# Reading a nanobody interface with a DUF4272 protein

The target was a DUF4272 domain-containing protein from Gammaproteobacteria, possibly just one domain of the full protein. Its binding site consisted mostly of helical residues, with some from loops, and mixed hydrophobic, polar and acidic side chains.

Target sequence: MDYQIIRKNHVAALADDGFKVSPGLPLSHEKQPVWQLRSREEIAARLFALDALITWVLMTEENAPSERIRGYVARNHLRDYMTEQERCIMDFQRESAAHWHTSTIGWRLENMWALAWVLGFEMKPQVNIGQLPDSITQAMIFEFLPGLNASIQDLLEQHKSRSFEEVAELEDLFYCAHNAVRSAQNGGDTVPEHYDPIVDGGTIHERRHSLTWCLSPGVSWEETNLRT

Starting nanobody (VHH) sequence: QLQLQESGPGLVKPSETLSLTCTVSGGPVLGFLVSRGWIRQPPGKGLEWIGDIYISGTTKYNPSLENRVTISVDTSKNQFSLKLSSVTAADTAVYYCARRRFDLDGRSRIDVRGQGTLVTVSS

All structures here, and every gain, loss or tie in binding, were computed rather than measured.

The starting binder used all three of its complementarity-determining regions (CDRs). In CDR1, F32 lay against target L58, L109 and T137, and L33 against target G106, W107 and Q131. In CDR2, Y54, S56 and K60 met the target around L58, H99 and T102. CDR3 gathered around target W107, while its R109 formed a salt bridge with target D196.

Each candidate was made from and compared with the working design, meaning the best design up to that point. Mutations always refer to the binder.

## CDR3 and the surface around target W107

Scoring L30N/F102L suggested far poorer binding, and the starting sequence remained the working design. Binder L30 had only grazed target D134, whereas F102 had rested on target S103 and hydrogen-bonded through its backbone to target W107. The candidate could not be placed reliably on the target. Losing the aromatic ring may have mattered, but neither mutation was tested alone.

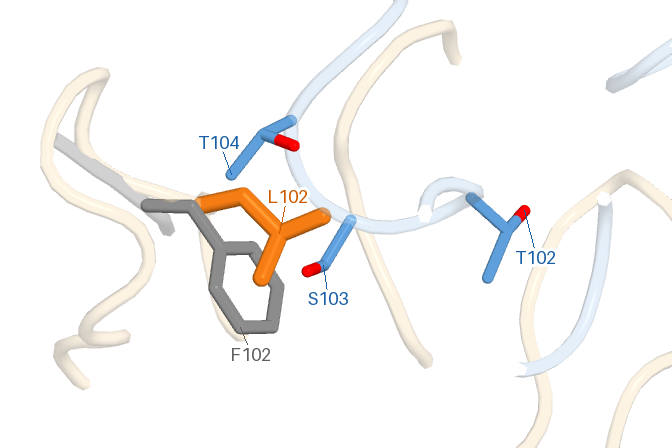
F102L is shown with the candidate laid onto the earlier pose, the old side chain in gray, the new one in orange, and target T102, S103 and T104 in blue. Only one of the repeated predictions is pictured each time, with dashes for its possible hydrogen bonds; the text follows the consensus of the predictions, so the two can differ.

Judged against the working design, L104R conferred improved predicted binding and was carried forward. The leucine had touched target W107 and E206. Arginine kept both contacts, reached target G202 and H205, hydrogen-bonded to that histidine and formed a salt bridge with the glutamate. It probably suited this spot because its long stem could lie along the tryptophan while its positive tip paired with an acid that leucine could not satisfy.

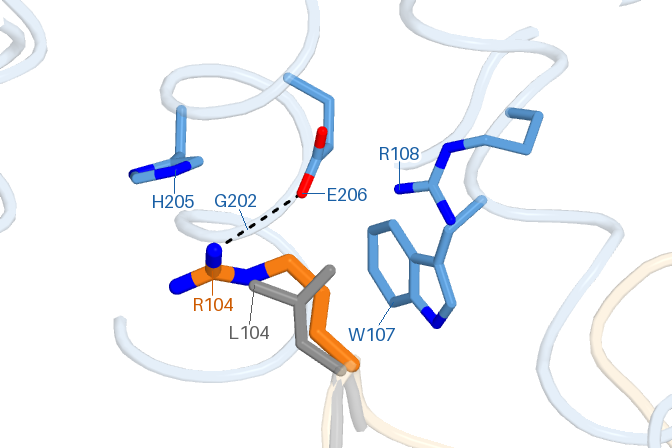
L104R is shown among target W107, R108, G202, H205 and E206.

With D103G/R104G installed, the nanobody was predicted to be an inferior binder. Binder D103 had made a backbone hydrogen bond to target W107 and leaned on target I198. These interactions vanished along with the arginine's network, leaving both glycines skimming the surface. New contacts from binder R101 and F102 to target Q131, and from binder R107 to target I198, apparently did not compensate.

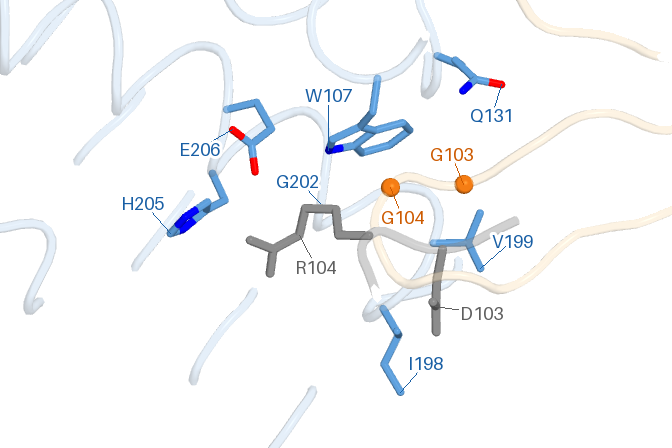
D103G/R104G is shown with target W107, Q131, I198, H205 and E206.

## CDR2, CDR1 and their neighbours near target L58

Evaluating Y54R/I55T suggested much poorer binding. Binder Y54 had covered target T102 and S103, while I55 had scarcely reached target L58. No dependable arrangement of the complex emerged afterwards. Trading a flat ring for a flexible, charged chain could have disrupted the packing, although the threonine may also have contributed.

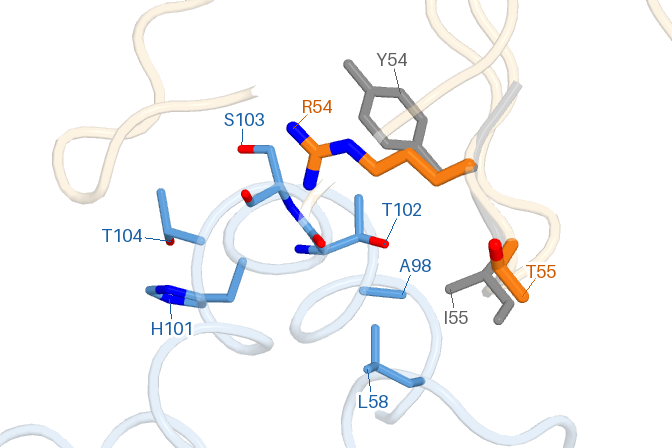
Y54R/I55T is laid onto the earlier pose near target L58, A98, T102 and S103.

Relative to the working design, I55S/R104G greatly diminished predicted binding. Here too the binder's placement was uncertain, so no new contacts could be read. Glycine removed the side chain that had engaged target H205 and E206, and serine replaced an isoleucine at the fringe of target L58. That isoleucine may have helped shape CDR2, but the pair did not isolate such a role.

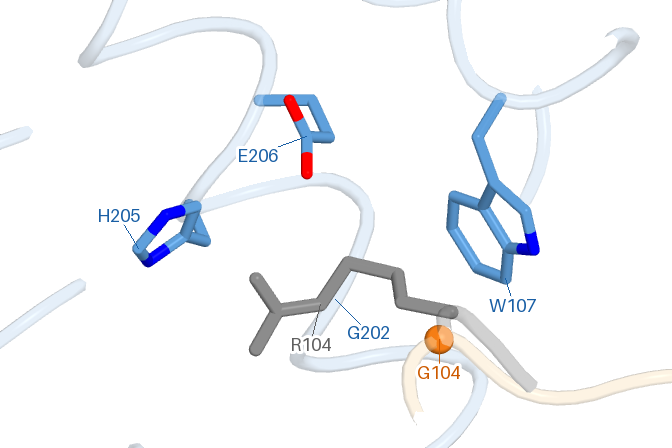
R104G is laid onto the earlier pose beside target W107, G202, H205 and E206.

Carrying F32T/S56T, the nanobody was expected to be a roughly equivalent binder, and the working design stood. Binder position 32 exchanged its packing against target L58, L109 and T137 for backbone and side-chain hydrogen bonds to target Q131. Binder T56 preserved serine's contact with target L58 and hydrogen bond to target T102, adding packing against target A98 and T102. Elsewhere, binder L33 reached target T104, and binder R101 lost its hydrogen bond to target Q131. The gains and losses seem to have balanced.

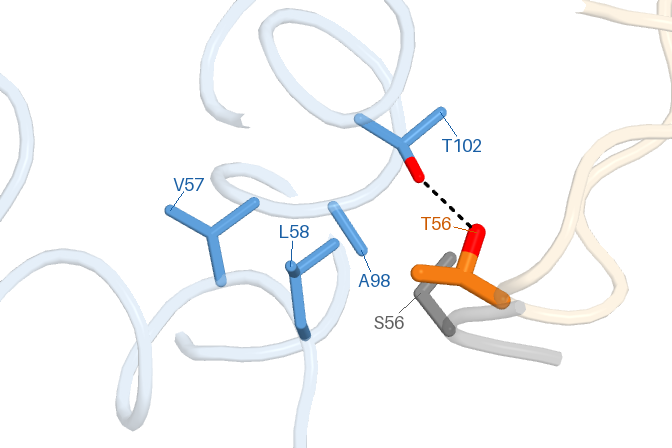
S56T is shown with target V57, L58, A98 and T102.

Scoring P28N/L33F suggested essentially unchanged binding, and neither mutation was kept. Binder N28 hydrogen-bonded to target D134, which the proline had only brushed in the working design. Binder F33 retained leucine's contacts with target G106, W107 and Q131 and extended to target E110. The additions brought no clear benefit, perhaps because polar groups must give up water to enter an interface.

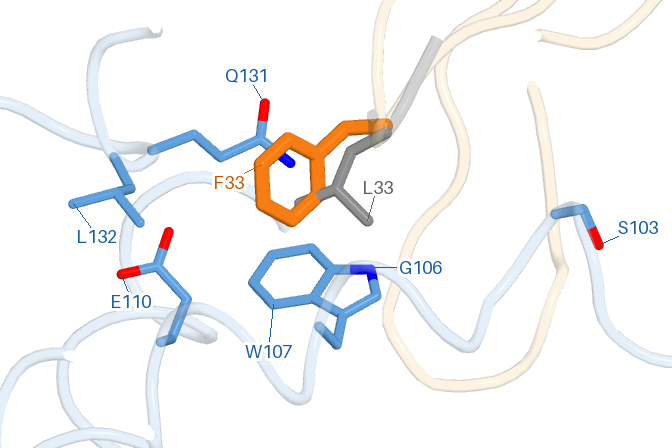
L33F is shown against target G106, W107, E110 and Q131.

Compared with the working design, Y54Q/S56Q gave far weaker predicted binding. Binder Q54 still touched target T102 and S103, and Q56 still touched target L58. However, serine's hydrogen bond to target T102 gave way to one with the backbone of target V57. Touching the same residues need not mean fitting equally well: flexible glutamines may have been poor substitutes for a rigid ring and a short hydroxyl side chain.

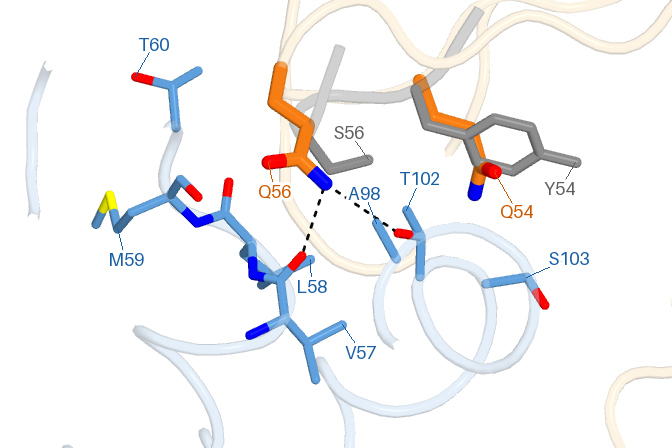
Y54Q/S56Q is shown near target V57, L58, T102 and S103.

## Across the face, from target E206 to target L58

With R36W/R104P in place, the nanobody was modelled as a far inferior binder. Binder position 36 had no consistent target contact before or after. Proline at binder position 104 kept contact with target W107 but lost the interactions with target G202, H205 and E206. It may also have constrained CDR3, and the bulky new tryptophan may have disturbed the nanobody's own packing.

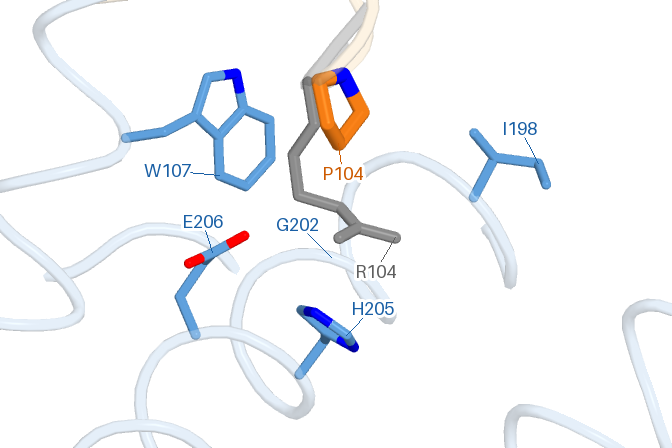
R104P is shown with target W107, I198, G202, H205 and E206.

Assessing S56Y/D103I pointed to much poorer predicted binding. Binder Y56 lay against target L58 and M59, without serine's hydrogen bond to target T102. Binder I103 still met target I198 but lost the backbone hydrogen bond to target W107. Since isoleucine has the same backbone groups as aspartate, that loss suggested a shift of the loop or the whole binder, which either mutation could have caused.

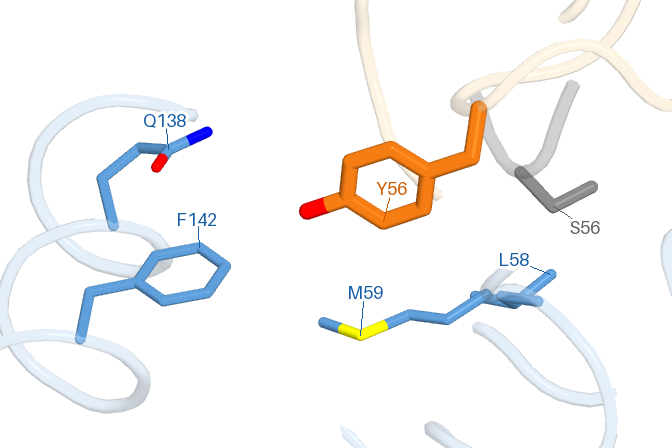
S56Y is shown with the old binder laid onto the new pose, near target L58, M59, Q138 and F142.

Judged against the working design, L33H/R104N conferred diminished predicted binding. Binder H33 stayed against target G106 and Q131 and hydrogen-bonded to target E110, but gave up leucine's packing with target W107. Binder N104 touched that tryptophan and hydrogen-bonded to target R108 and E206. Being shorter than arginine and neutral, it missed target G202 and H205 and made no salt bridge. The new hydrogen bonds apparently did not repay the combined losses.

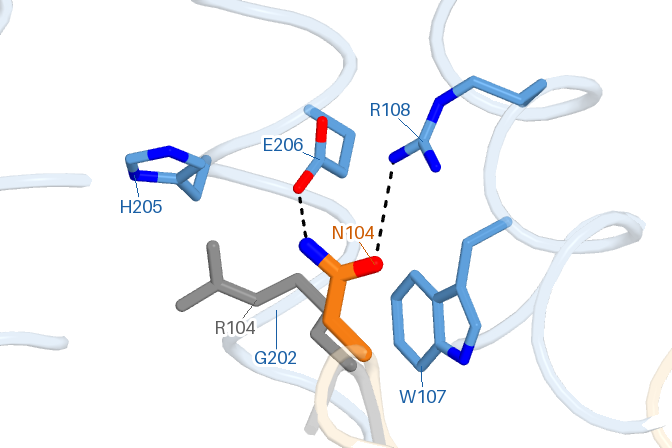
R104N is shown among target W107, R108, G202, H205 and E206.

With I55L alone, the nanobody was predicted to bind less well. Leucine settled against target L58, which isoleucine had hardly touched. Yet in CDR3, R101 lost its hydrogen bond to target Q131 and D103 lost its packing against target I198. A closer fit in one loop may have tilted the binder at another loop's expense, even though the two side chains differ only in branching.

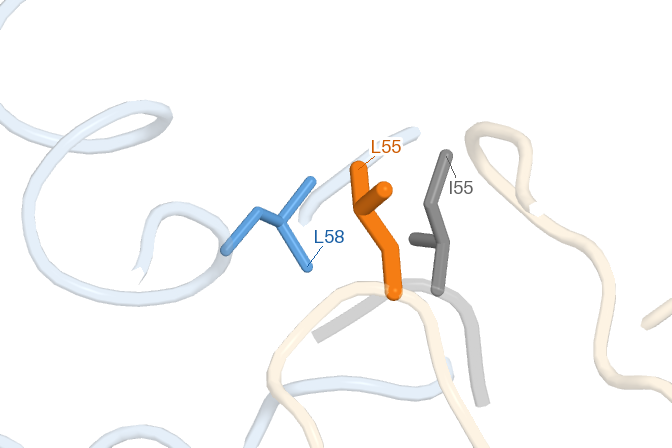
I55L is shown beside target L58.

Scoring F32Y/D105E suggested better binding, and both mutations joined L104R in the working design. Binder Y32 occupied the same patch as phenylalanine, on target L58, L109 and T137. Binder E105 just reached target T104, whereas aspartate had made no lasting contact. These small differences did not explain the improvement, and neither mutation could be credited separately.

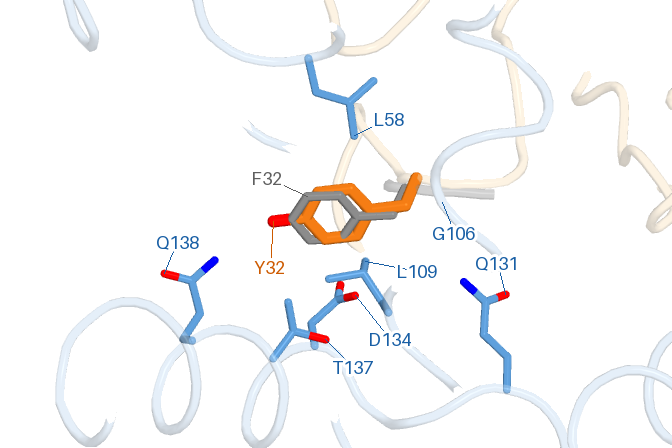
F32Y is shown with target L58, L109, Q131, D134 and T137.

## CDR2 and the region around target T102

Set against the updated working design, Y54D/R104L sharply reduced predicted binding. The candidate had no trustworthy bound position. It lacked both the ring that had covered target T102 and S103 and the charge that had paired with target E206. Binder L104 had been compatible with a defined interface in the starting design, which cast suspicion on Y54D without isolating its effect.

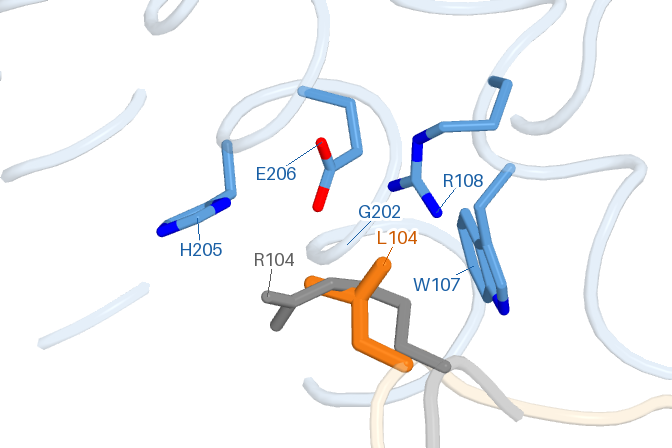
R104L is shown near target W107, R108, G202, H205 and E206.

With S56N/G106L installed, the nanobody was expected to be a much weaker binder. Binder S56 had touched target L58 and hydrogen-bonded to target T102, while binder G106 had lain at the edge of target T104. The new complex was too uncertain to interpret. Asparagine might have spoiled the hydrogen-bond geometry, or leucine might have hindered a CDR3 turn that glycine allowed.

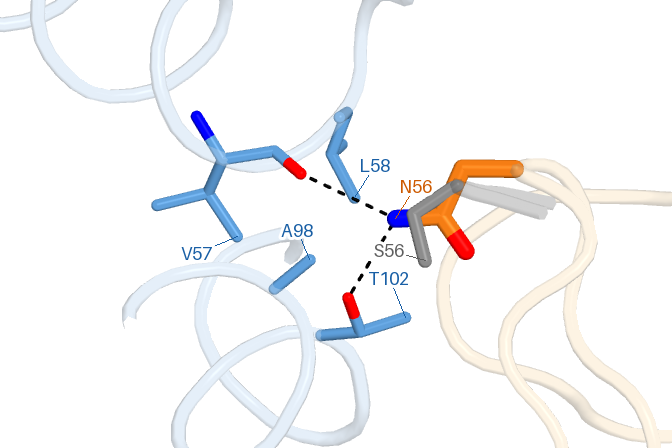
S56N is shown with target V57, L58, A98 and T102.

Evaluating R36N/T58V suggested better binding, and the pair entered the working design. Binder T58 had made only glancing contact with target A98, H99 and T102, and valine packed against them all. Valine has nearly threonine's shape, with a methyl in place of the hydroxyl, so it may have been easier to bury. Binder N36, like the arginine before it, made no persistent target contact, though it could have acted within the nanobody.

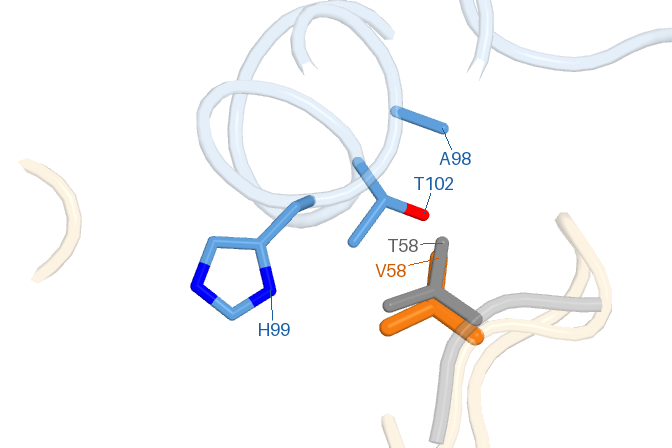
T58V is shown against target A98, H99 and T102.

## The interface as a whole

The best design overall carried F32Y/R36N/T58V/L104R/D105E. It was predicted to bind far better than the starting nanobody, with a confidently modelled interface.

Final sequence: QLQLQESGPGLVKPSETLSLTCTVSGGPVLGYLVSNGWIRQPPGKGLEWIGDIYISGVTKYNPSLENRVTISVDTSKNQFSLKLSSVTAADTAVYYCARRRFDREGRSRIDVRGQGTLVTVSS

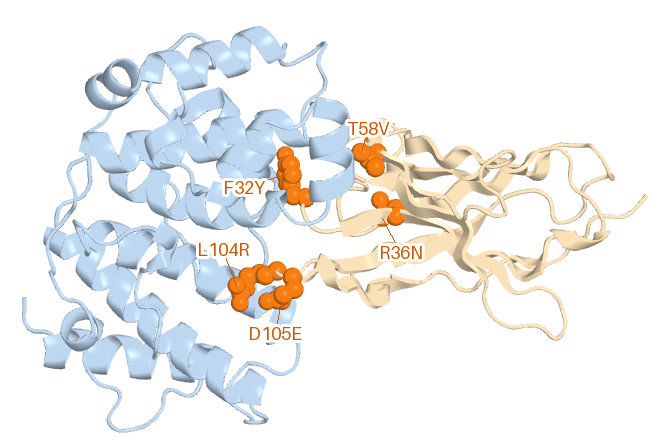
The final complex is shown with the target in pale blue, the binder in pale orange, and the side chains that differ from the start as orange spheres.

The predictions most clearly favored a long, positive side chain at binder position 104, able to lie on target W107 and pair with target E206. Arginine there was the only improvement traced to a single mutation, and every candidate that replaced it fared worse, though each also carried another mutation. The rest of the favored CDR3 placed R101 on target V199, F102 on target S103, the backbone of D103 against target W107, and R109 in a salt bridge with target D196.

In CDR2, the predictions favored an aromatic ring at 54 over target T102 and S103, isoleucine at 55, and a small hydroxyl side chain at 56 to hydrogen-bond with target T102. Binder K60 held the backbone of target H99, beside a compact hydrophobic valine at 58 that was favored together with N36. CDR1 appeared more tolerant, with the best design using tyrosine at 32 on target L58 and L109, introduced alongside binder E105, and leucine at 33 against target W107.

The predictions argued against candidates that removed the ring at binder position 54 or 102, put anything larger than threonine at 56, or introduced glycine or proline at 104, although all of this evidence came from paired mutations. They also disfavored tightening one local contact while established contacts elsewhere slipped away.